# A Nanobody Interface with Bacterial L-Fucose Mutarotase

A tryptophan on a helix of bacterial L-fucose mutarotase marked the site studied here, where both the loops and the framework of a nanobody met the target. All structures and effects on binding described below came from computational prediction, and none was measured in a laboratory.

Target sequence: MRYALALDLVDDAQRIFDYEKAHEKIWPEVRDHLLSHGVTGMEIYRLGTRLFMVIEVDPAVYDAQAMAQASASNPVIVRWETLMWTYQVPTPWTPAGEKWVAMQRIFDLASQA

Starting nanobody: DVQLVESGGGLVQAGGSLRLSCAASGFTVGKYIMYWGRQAPGKGREWVSGIAPFDDWAAYASSVKGRFTISRDNAKNTLYLQMNNLKPEDTALYYCAKAPQGFFYLLAGDGRMYWGQGTQVTVSS

Predicted structure:
């Protein structure tokens, strides 16, 4: 299963640079957390202040609720999220109380028979 | 009900100091990621500092690092921001926030960010 999500960065050259630097080599505990919960692929793209993320998961392993609960109790994951919020802002379309927001898929070539 | 009430703002000359407080009710501040954010006139909201729940690990925006200190007092259920060497560009509405528990797009509990109404800080040159 694959998901596409959007988020923005604070419009500040230093914060954008620091955000990208942090993703050149993420903390090993963050990587291990993603892999152990069934995330099989993840890419983040930037255009200006807009981020686009594609994530792929193994449906036999991945359980979004279980992963969210485990994340909340893992100190290193919580520290990573504490750091990330200093760079990130919701998009103008992000509902209150959300961060990364799911994008609507409007076209899938595989469904064109 | 989750409530966050900020106080301690005011008018201060450049180079001065202020200590902001955020009184919380409806949850335990020591169990959640807590933030101070600010919004200057004509600008978007930005996060200034955050504090992790377990060992009080703190992160700061580069613009305030070395000048601001986030802390909390679990006995009083209160978050603090000590602001030193204030500059005119620090002028903003300052608010505290309780982050939803989660990781990336995954949210636990009710998935909501809670914030207060804010306290104004004005730094004159």
């Amino acid at each position: 299963m694959r998901y596409a999500l959007a988020l923005d960065l604070v419009d500040d050259a230093q914060r954008i640079f620091d955000y990208e630097k942090a993703h050149e080599k993420i903390w090993p505990e963050v990587r291990d957390h993603l892999l152990s919960h069934g995330v099989t692929g993840m890419e983040i793209y930037r255009l200006g202040t807009r981020l686009f993320m594609v994530i792929e998961v193994d449906p036999a392993v991945y359980d979004a609720q279980a992963m969210a609960q485990a994340s909340a109790s893992n100190p290193v994951i919580v520290r990573w999220e504490t750091l990330m919020w200093t760079y990130q802002v919701p998009t103008p379309w992000t509902p209150a109380g959300e961060k990364w927001v799911a994008m609507q898929r409007i076209f899938d070539l595989a469904s064109q028979a | 009900d989750v409530q966050l009430v900020e106080s301690g703002g005011g008018l201060v000359q450049a180079g001065g100091s202020l200590r902001l407080s955020c009184a919380a009710s409806g949850f335990t501040v020591g169990k959640y990621i807590m933030y101070w954010g600010r919004q200057a006139p004509g600008k978007g909201r930005e996060w200034v500092s955050g504090i992790a729940p377990f060992d009080d690990w703190a992160a700061y925006a580069s613009s305030v690092k070395g000048r601001f200190t986030i802390s909390r007092d679990n006995a009083k259920n209160t978050l603090y921001l000590q602001m030193n060497n204030l500059k005119p560009e620090d002028t903003a509405l300052y608010y505290c926030a309780k982050a939803p528990q989660g990781f990336f797009y995954l949210l636990a509990g009710d998935g909501r960010m809670y914030w207060g109404q804010g306290t104004q800080v004005t730094v004159s040159s």

Residues are numbered sequentially along each chain, without an antibody numbering scheme. The landmark tryptophan was the target's Trp85. The binder's first two loops, CDR1 and CDR2, lay along its helix, while CDR3 reached a hydrophobic patch around the target's Leu34, Met42 and Met53. Every mutation was made in the binder, on the running best.

## The edge of CDR2 and the CDR3 loop

P53A replaced a CDR2 proline that rested on the target's Val78. Judged against the starting design, it conferred improved predicted binding and became the running best. Ala53 only grazed Val78, but the binder's Tyr35 gained a hydrogen bond to the backbone of the target's Thr82, and its Ala52 met the target's Arg79. Removing the rigid ring may have let the loop settle against the helix.

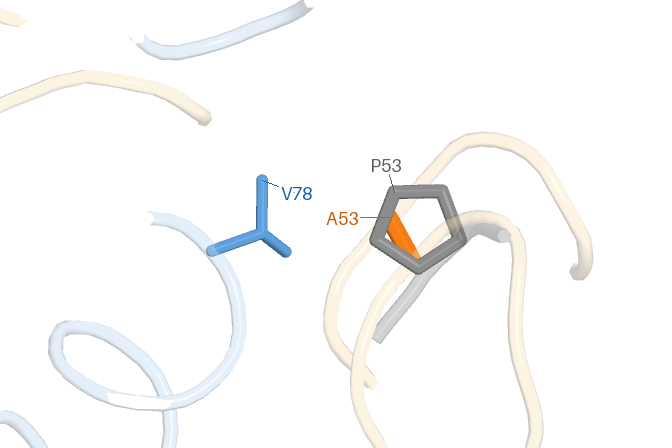
P53A beside the target's Val78, with the old side chain gray, the new one orange and the target blue. These views use one predicted model apiece and draw its polar contacts as dashes; the text goes by what most predictions agree on, which may be fewer bonds.

L106F+D110Y altered two CDR3 residues: Leu106 lay against the target's Ala64, Gln65 and Ala68, and Asp110 brushed its Ala96 and Gly97. The predicted consequence for complex formation was a large gain, and both mutations were carried forward. In a shifted pose, Phe106 sat among the target's Leu5, Val39, Met53, Ile55, Tyr62 and Met67, while Tyr110 met its Ala68, Gln69 and Ala72. Burying a ring in that hydrophobic pocket plausibly helped, although neither mutation was tested alone.

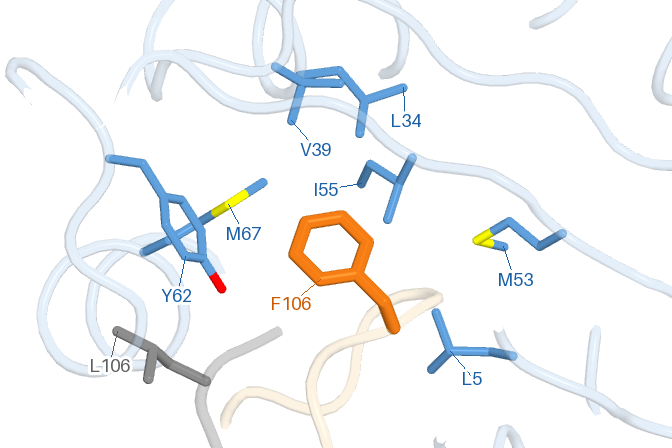
L106F among the target's Leu5, Met53, Tyr62 and Met67, with the old binder laid onto the new pose.

F103L+M113G shortened Phe103, which touched the target's Trp85, Glu98 and Lys99, and Met113, which touched its Trp85 and Gly97. The pair likely left modelled complex formation unaffected and was not kept. Leu103 held on to the target's Trp85, and Gly113 made no lasting contact. Gains elsewhere, including a backbone hydrogen bond from the binder's Trp47 to the target's Arg15, may have offset the losses.

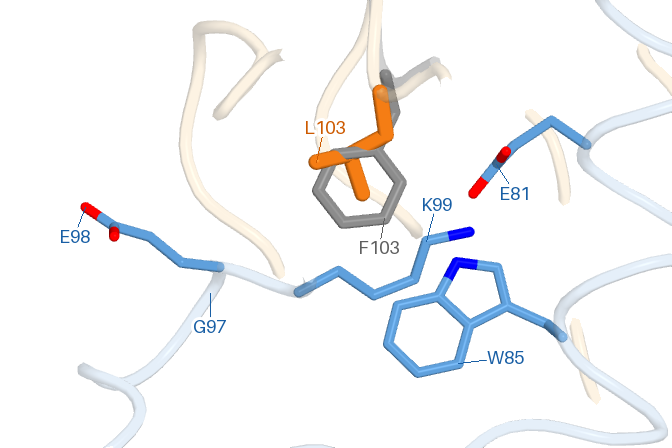
F103L near the target's Trp85, Glu98 and Lys99.

F103L+F106Y combined the same leucine with a hydroxyl on Phe106, the ring in the hydrophobic pocket. This mutant appeared beneficial to predicted binding and became the running best. Leu103 now formed a backbone hydrogen bond to the target's Ser71 and leaned on its Ile77 and Glu81. Tyr106 moved to the target's Lys99 and Trp100, while the binder's Leu107 reached the target's Leu5. The hydroxyl may have favored a less buried position, but the gain could be assigned only to the pair.

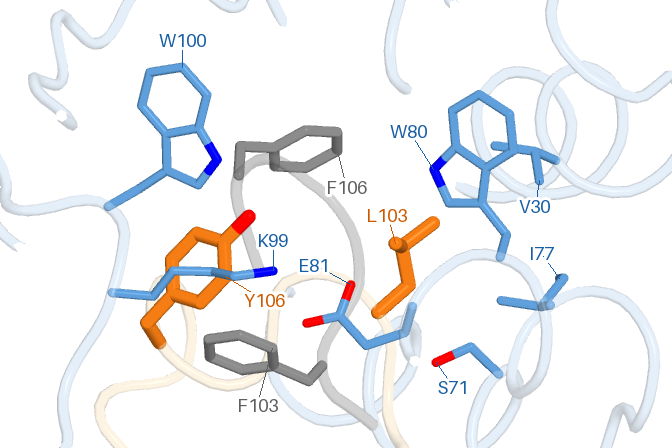
F103L+F106Y with the target's Ser71, Ile77, Glu81, Lys99 and Trp100, the old binder laid onto the new pose.

## The helical face and the hydrophobic patch

W57D+A108Y changed Trp57, which spanned the target's Trp27, Arg79, Thr82 and Leu83, and Ala108, which touched its Ala64. Judged against the running best, the mutant showed greatly diminished predicted binding and could not be placed reliably on the target. Loss of the broad indole surface, crowding by the tyrosine, or both could have been responsible.

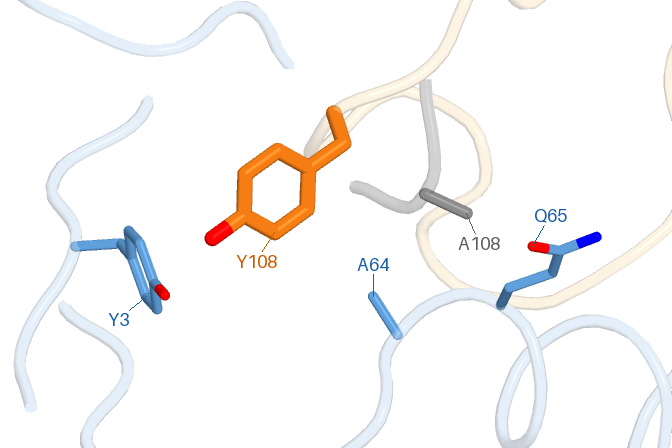
A108Y near the target's Tyr3, Ala64 and Gln65, with the mutant laid onto the earlier pose.

W57F+Y106V put a smaller ring in place of that tryptophan and removed the ring lying against the target's Lys99 and Trp100. The computed consequence was a large loss of binding. Phe57 retained the target's Arg79 and Thr82 but no longer reached its Trp27 or Leu83, and Val106 kept only its Trp100. Both replacements probably covered too little surface.

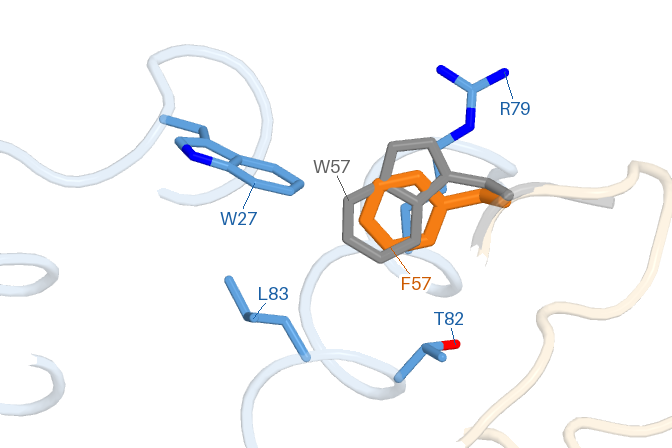
W57F against the target's Trp27, Arg79, Thr82 and Leu83.

A52Q+L103D changed Ala52, in light contact with the target's Val78, Arg79 and Thr82, and Leu103, which engaged its Ser71, Ile77 and Glu81. The pair was predicted to disfavor complex formation strongly, and no dependable pose emerged. Aspartate may have been repelled by the target's Glu81, and glutamine may have lacked room beside the helix.

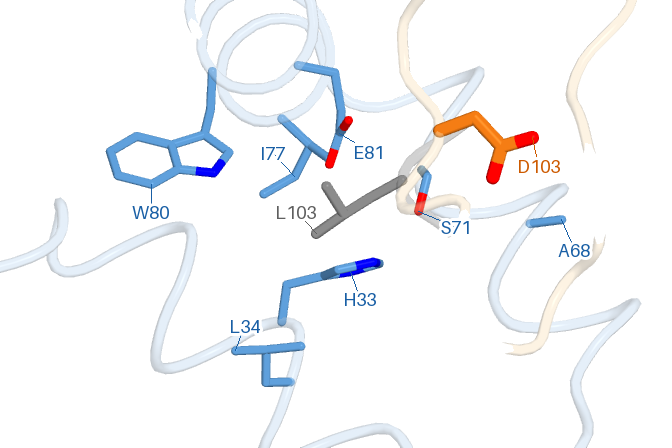
L103D near the target's Ser71, Ile77 and Glu81.

W57Q, made alone, replaced the indole lying across the target's Trp27, Arg79, Thr82 and Leu83. It appeared severely detrimental to predicted binding, leaving the binder's position uncertain. A flexible amide presumably could not supply the wide, flat surface of tryptophan, a reading consistent with the aspartate and phenylalanine mutants.

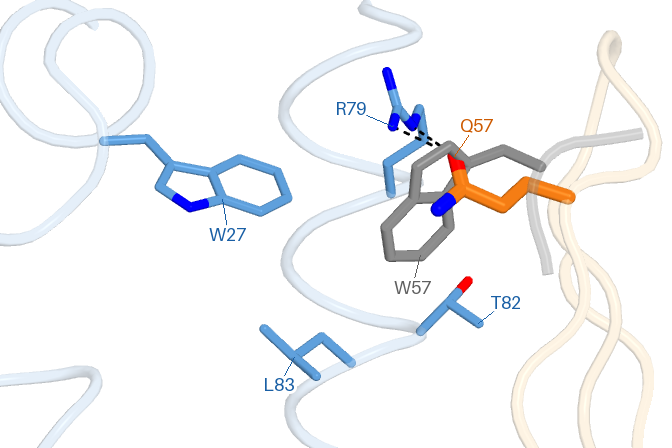
W57Q with the target's Trp27, Arg79, Thr82 and Leu83.

A59L+F104Y enlarged Ala59, next to the target's Thr82 and Leu83, and Phe104, nestled among its Leu34, Met42, Met53 and Met67. Relative to the running best, predicted binding was much diminished. Leu59 added contact with the target's Thr86, but Tyr104 left the hydrophobic patch and the binder's Tyr35 lost its hydrogen bonds to the helix. The hydroxyl may have been costly to bury, or the leucine may have wedged the surfaces apart.

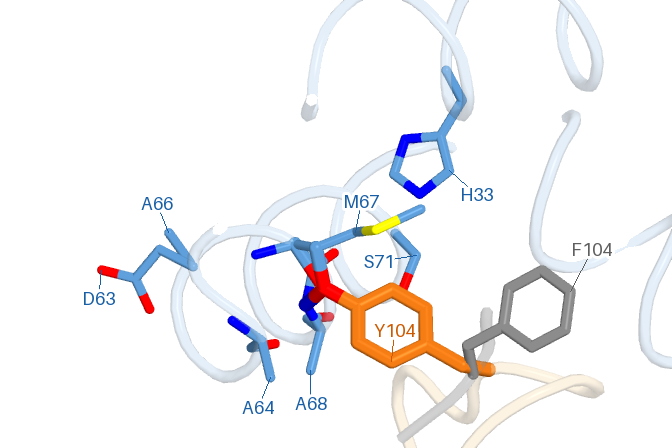
F104Y near the target's His33, Met67, Ala68 and Ser71.

Y35N+G102W altered Tyr35, which touched the target's Trp85 and hydrogen-bonded to the backbone of its Glu81 and Thr82, and Gly102, which skimmed its Ala68, Ser71, Ala72 and Glu81. The result was a large loss of predicted binding, with no well-defined complex. Asparagine was probably too short to preserve those bonds, and tryptophan may not have fitted where glycine had.

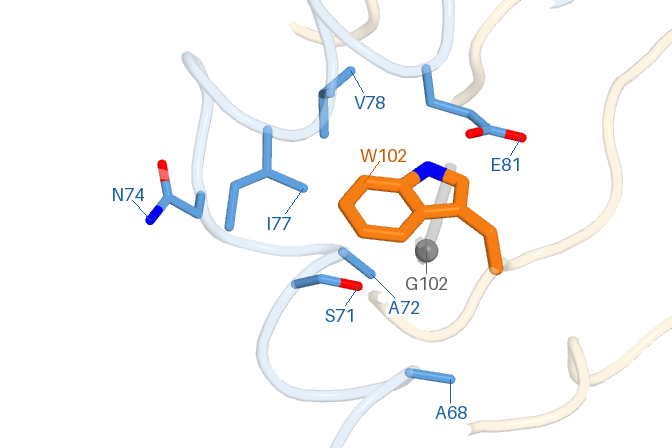
G102W near the target's Ala68, Ser71, Ala72 and Glu81, with the mutant laid onto the earlier pose.

Y106V by itself removed the ring adjoining the target's Lys99 and Trp100. It likely disfavored modelled complex formation. Val106 touched only Trp100, suggesting that a short branched side chain lacked the reach of an aromatic one. The loss was smaller than with W57F+Y106V, which implied that W57F had carried a cost of its own.

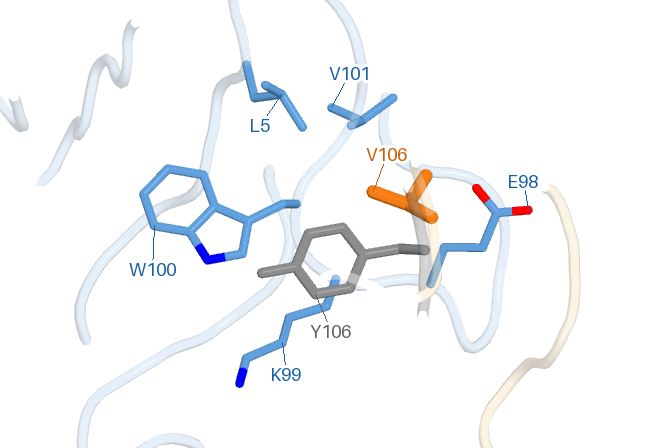
Y106V beside the target's Lys99 and Trp100.

## Around the target's Thr82 and the polar rim

G50D added a charged side chain where glycine had scarcely met the target's Thr82. It appeared highly detrimental to computed binding and yielded no credible pose. There was probably too little space, and too little water, for a carboxylate beside the helix.

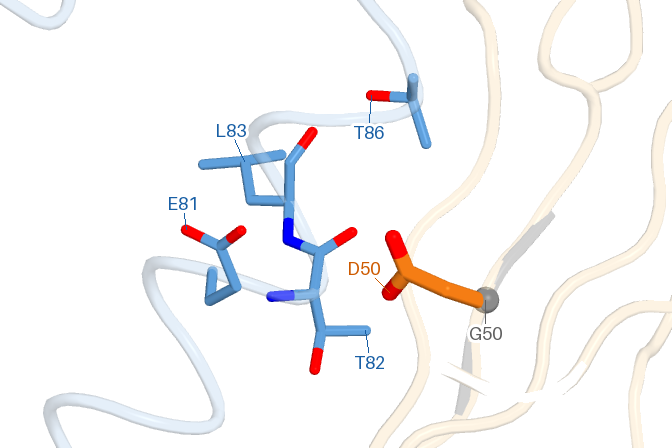
G50D near the target's Glu81, Thr82 and Leu83, with the mutant laid onto the earlier pose.

D55G+R112K changed Asp55, which formed a salt bridge with the target's Arg79, and Arg112, which hydrogen-bonded to the backbone of its Ala96 and touched its Gly97. Judged against the running best, the pair conferred far weaker predicted binding, without a settled pose. Loss of the salt bridge was a plausible cause, though the two effects were not separated.

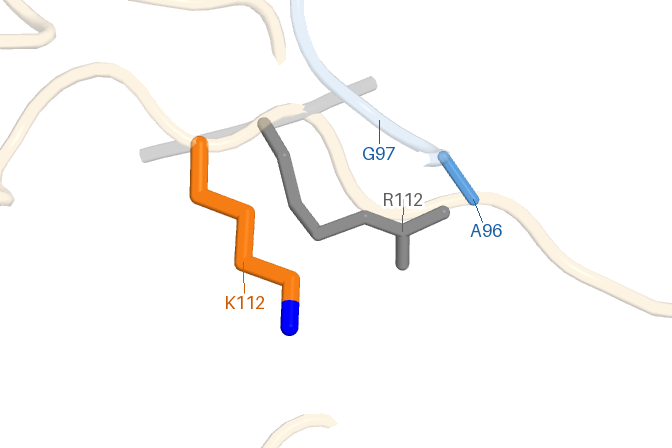
R112K beside the target's Ala96 and Gly97.

I33W enlarged a CDR1 residue fitted against the target's Val78, Glu81 and Thr82. Its predicted consequence for complex formation was a large loss, and the binder could not be positioned with confidence. The indole was probably too bulky for a space that suited isoleucine.

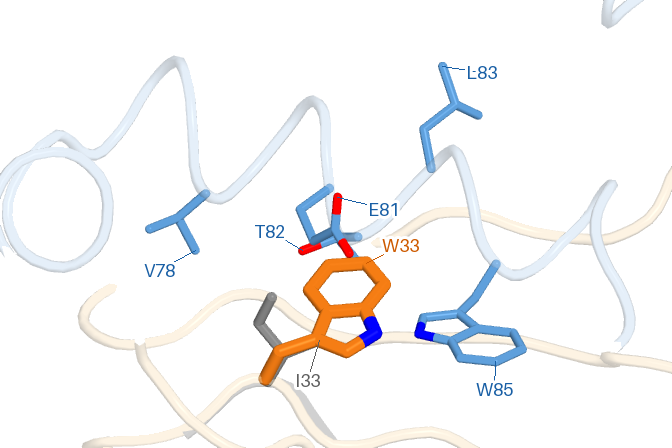
I33W against the target's Val78, Glu81 and Thr82, with the mutant laid onto the earlier pose.

Y106W+R112S replaced the tyrosine at the target's Lys99 and Trp100 and the arginine at its Ala96 and Gly97. The pair likely left predicted complex formation unaffected, so the running best stood. Trp106 entered the pocket once held by Phe106 and hydrogen-bonded to the target's Tyr62. However, Ser112 made no stable contact, and the binder's Leu103 lost its bond to the target's Ser71. These gains and losses may have cancelled.

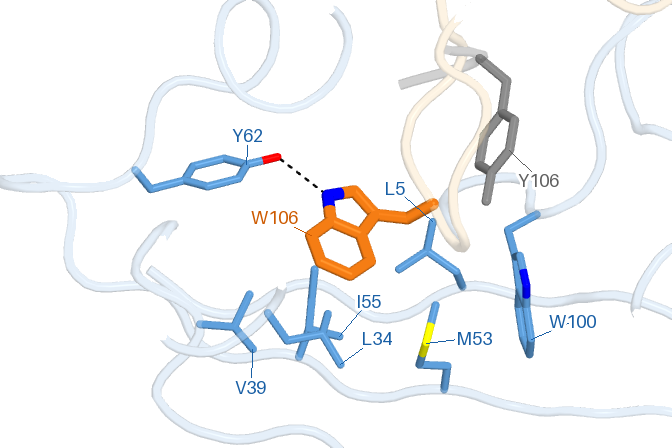
Y106W among the target's Leu5, Met53, Tyr62 and Trp100, with the old binder laid onto the new pose.

Q101E placed a charge on a residue touching the target's Ala72 and Val78. It appeared strongly detrimental to predicted binding. Glu101 hardly reached Ala72, and the binder's Leu103 lost its hold on the target's Ser71 and Ile77. Because the two side chains are similar in shape, a charge ill suited to this nonpolar spot was the likely cause.

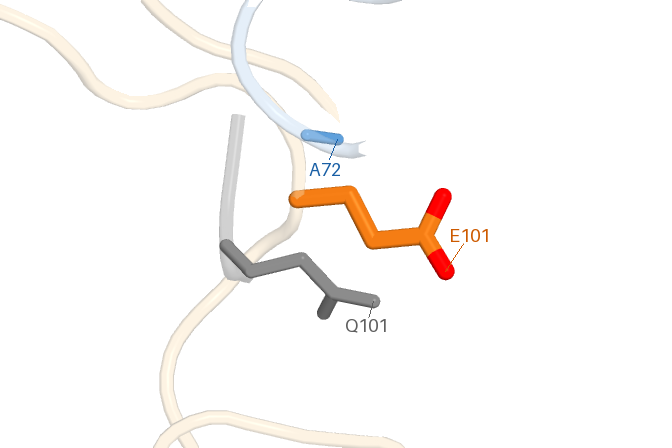
Q101E beside the target's Ala72, with the old binder laid onto the new pose.

I51T changed a CDR2 residue in only glancing contact with the target's Thr82. Compared with the running best, it conferred greatly diminished predicted binding. Thr51 made the same faint contact, and the binder's Tyr110 gained one with the target's Ala68, so the contacts did not explain the loss.

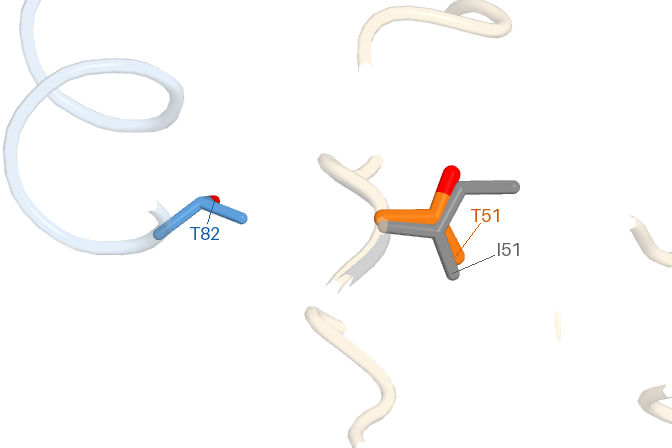
I51T near the target's Thr82.

## The interface as a whole

The best design overall was the mutant produced by F103L+F106Y. It differed from the start by P53A+F103L+L106Y+D110Y and was predicted to bind far better, with a confidently modelled interface.

Final sequence: DVQLVESGGGLVQAGGSLRLSCAASGFTVGKYIMYWGRQAPGKGREWVSGIAAFDDWAAYASSVKGRFTISRDNAKNTLYLQMNNLKPEDTALYYCAKAPQGLFYYLAGYGRMYWGQGTQVTVSS

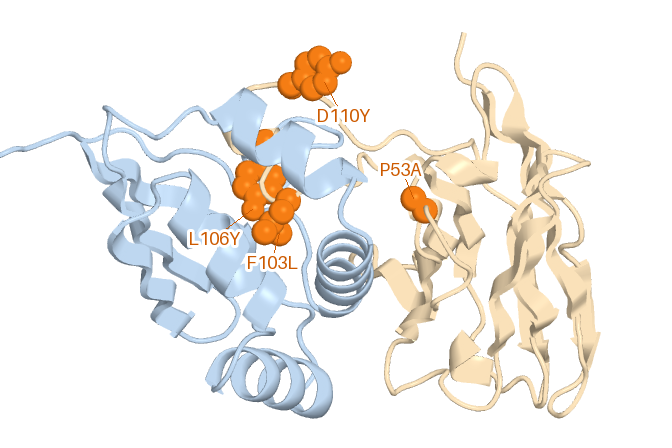
The final complex, with the target pale blue, the binder pale orange and the side chains that differ from the start as orange spheres.

Along the target's Trp85 helix, the predictions favor a binder with a broad tryptophan at 57, a moderately sized hydrophobic residue at 33, glycine at 50, isoleucine at 51 and alanine over proline at 53. On the weaker evidence of paired mutations, they also favor keeping the binder's hydrogen-bonding Tyr35, its salt-bridging Asp55 and small residues at 52 and 59.

In CDR3, they favor neutral glutamine at 101, a hydrophobic residue at 103, phenylalanine at 104 for the target's hydrophobic patch, and an aromatic ring at 106. They disfavor added bulk against the helix, smaller side chains at 57 or 106, and new negative charges facing the target's closely packed surfaces.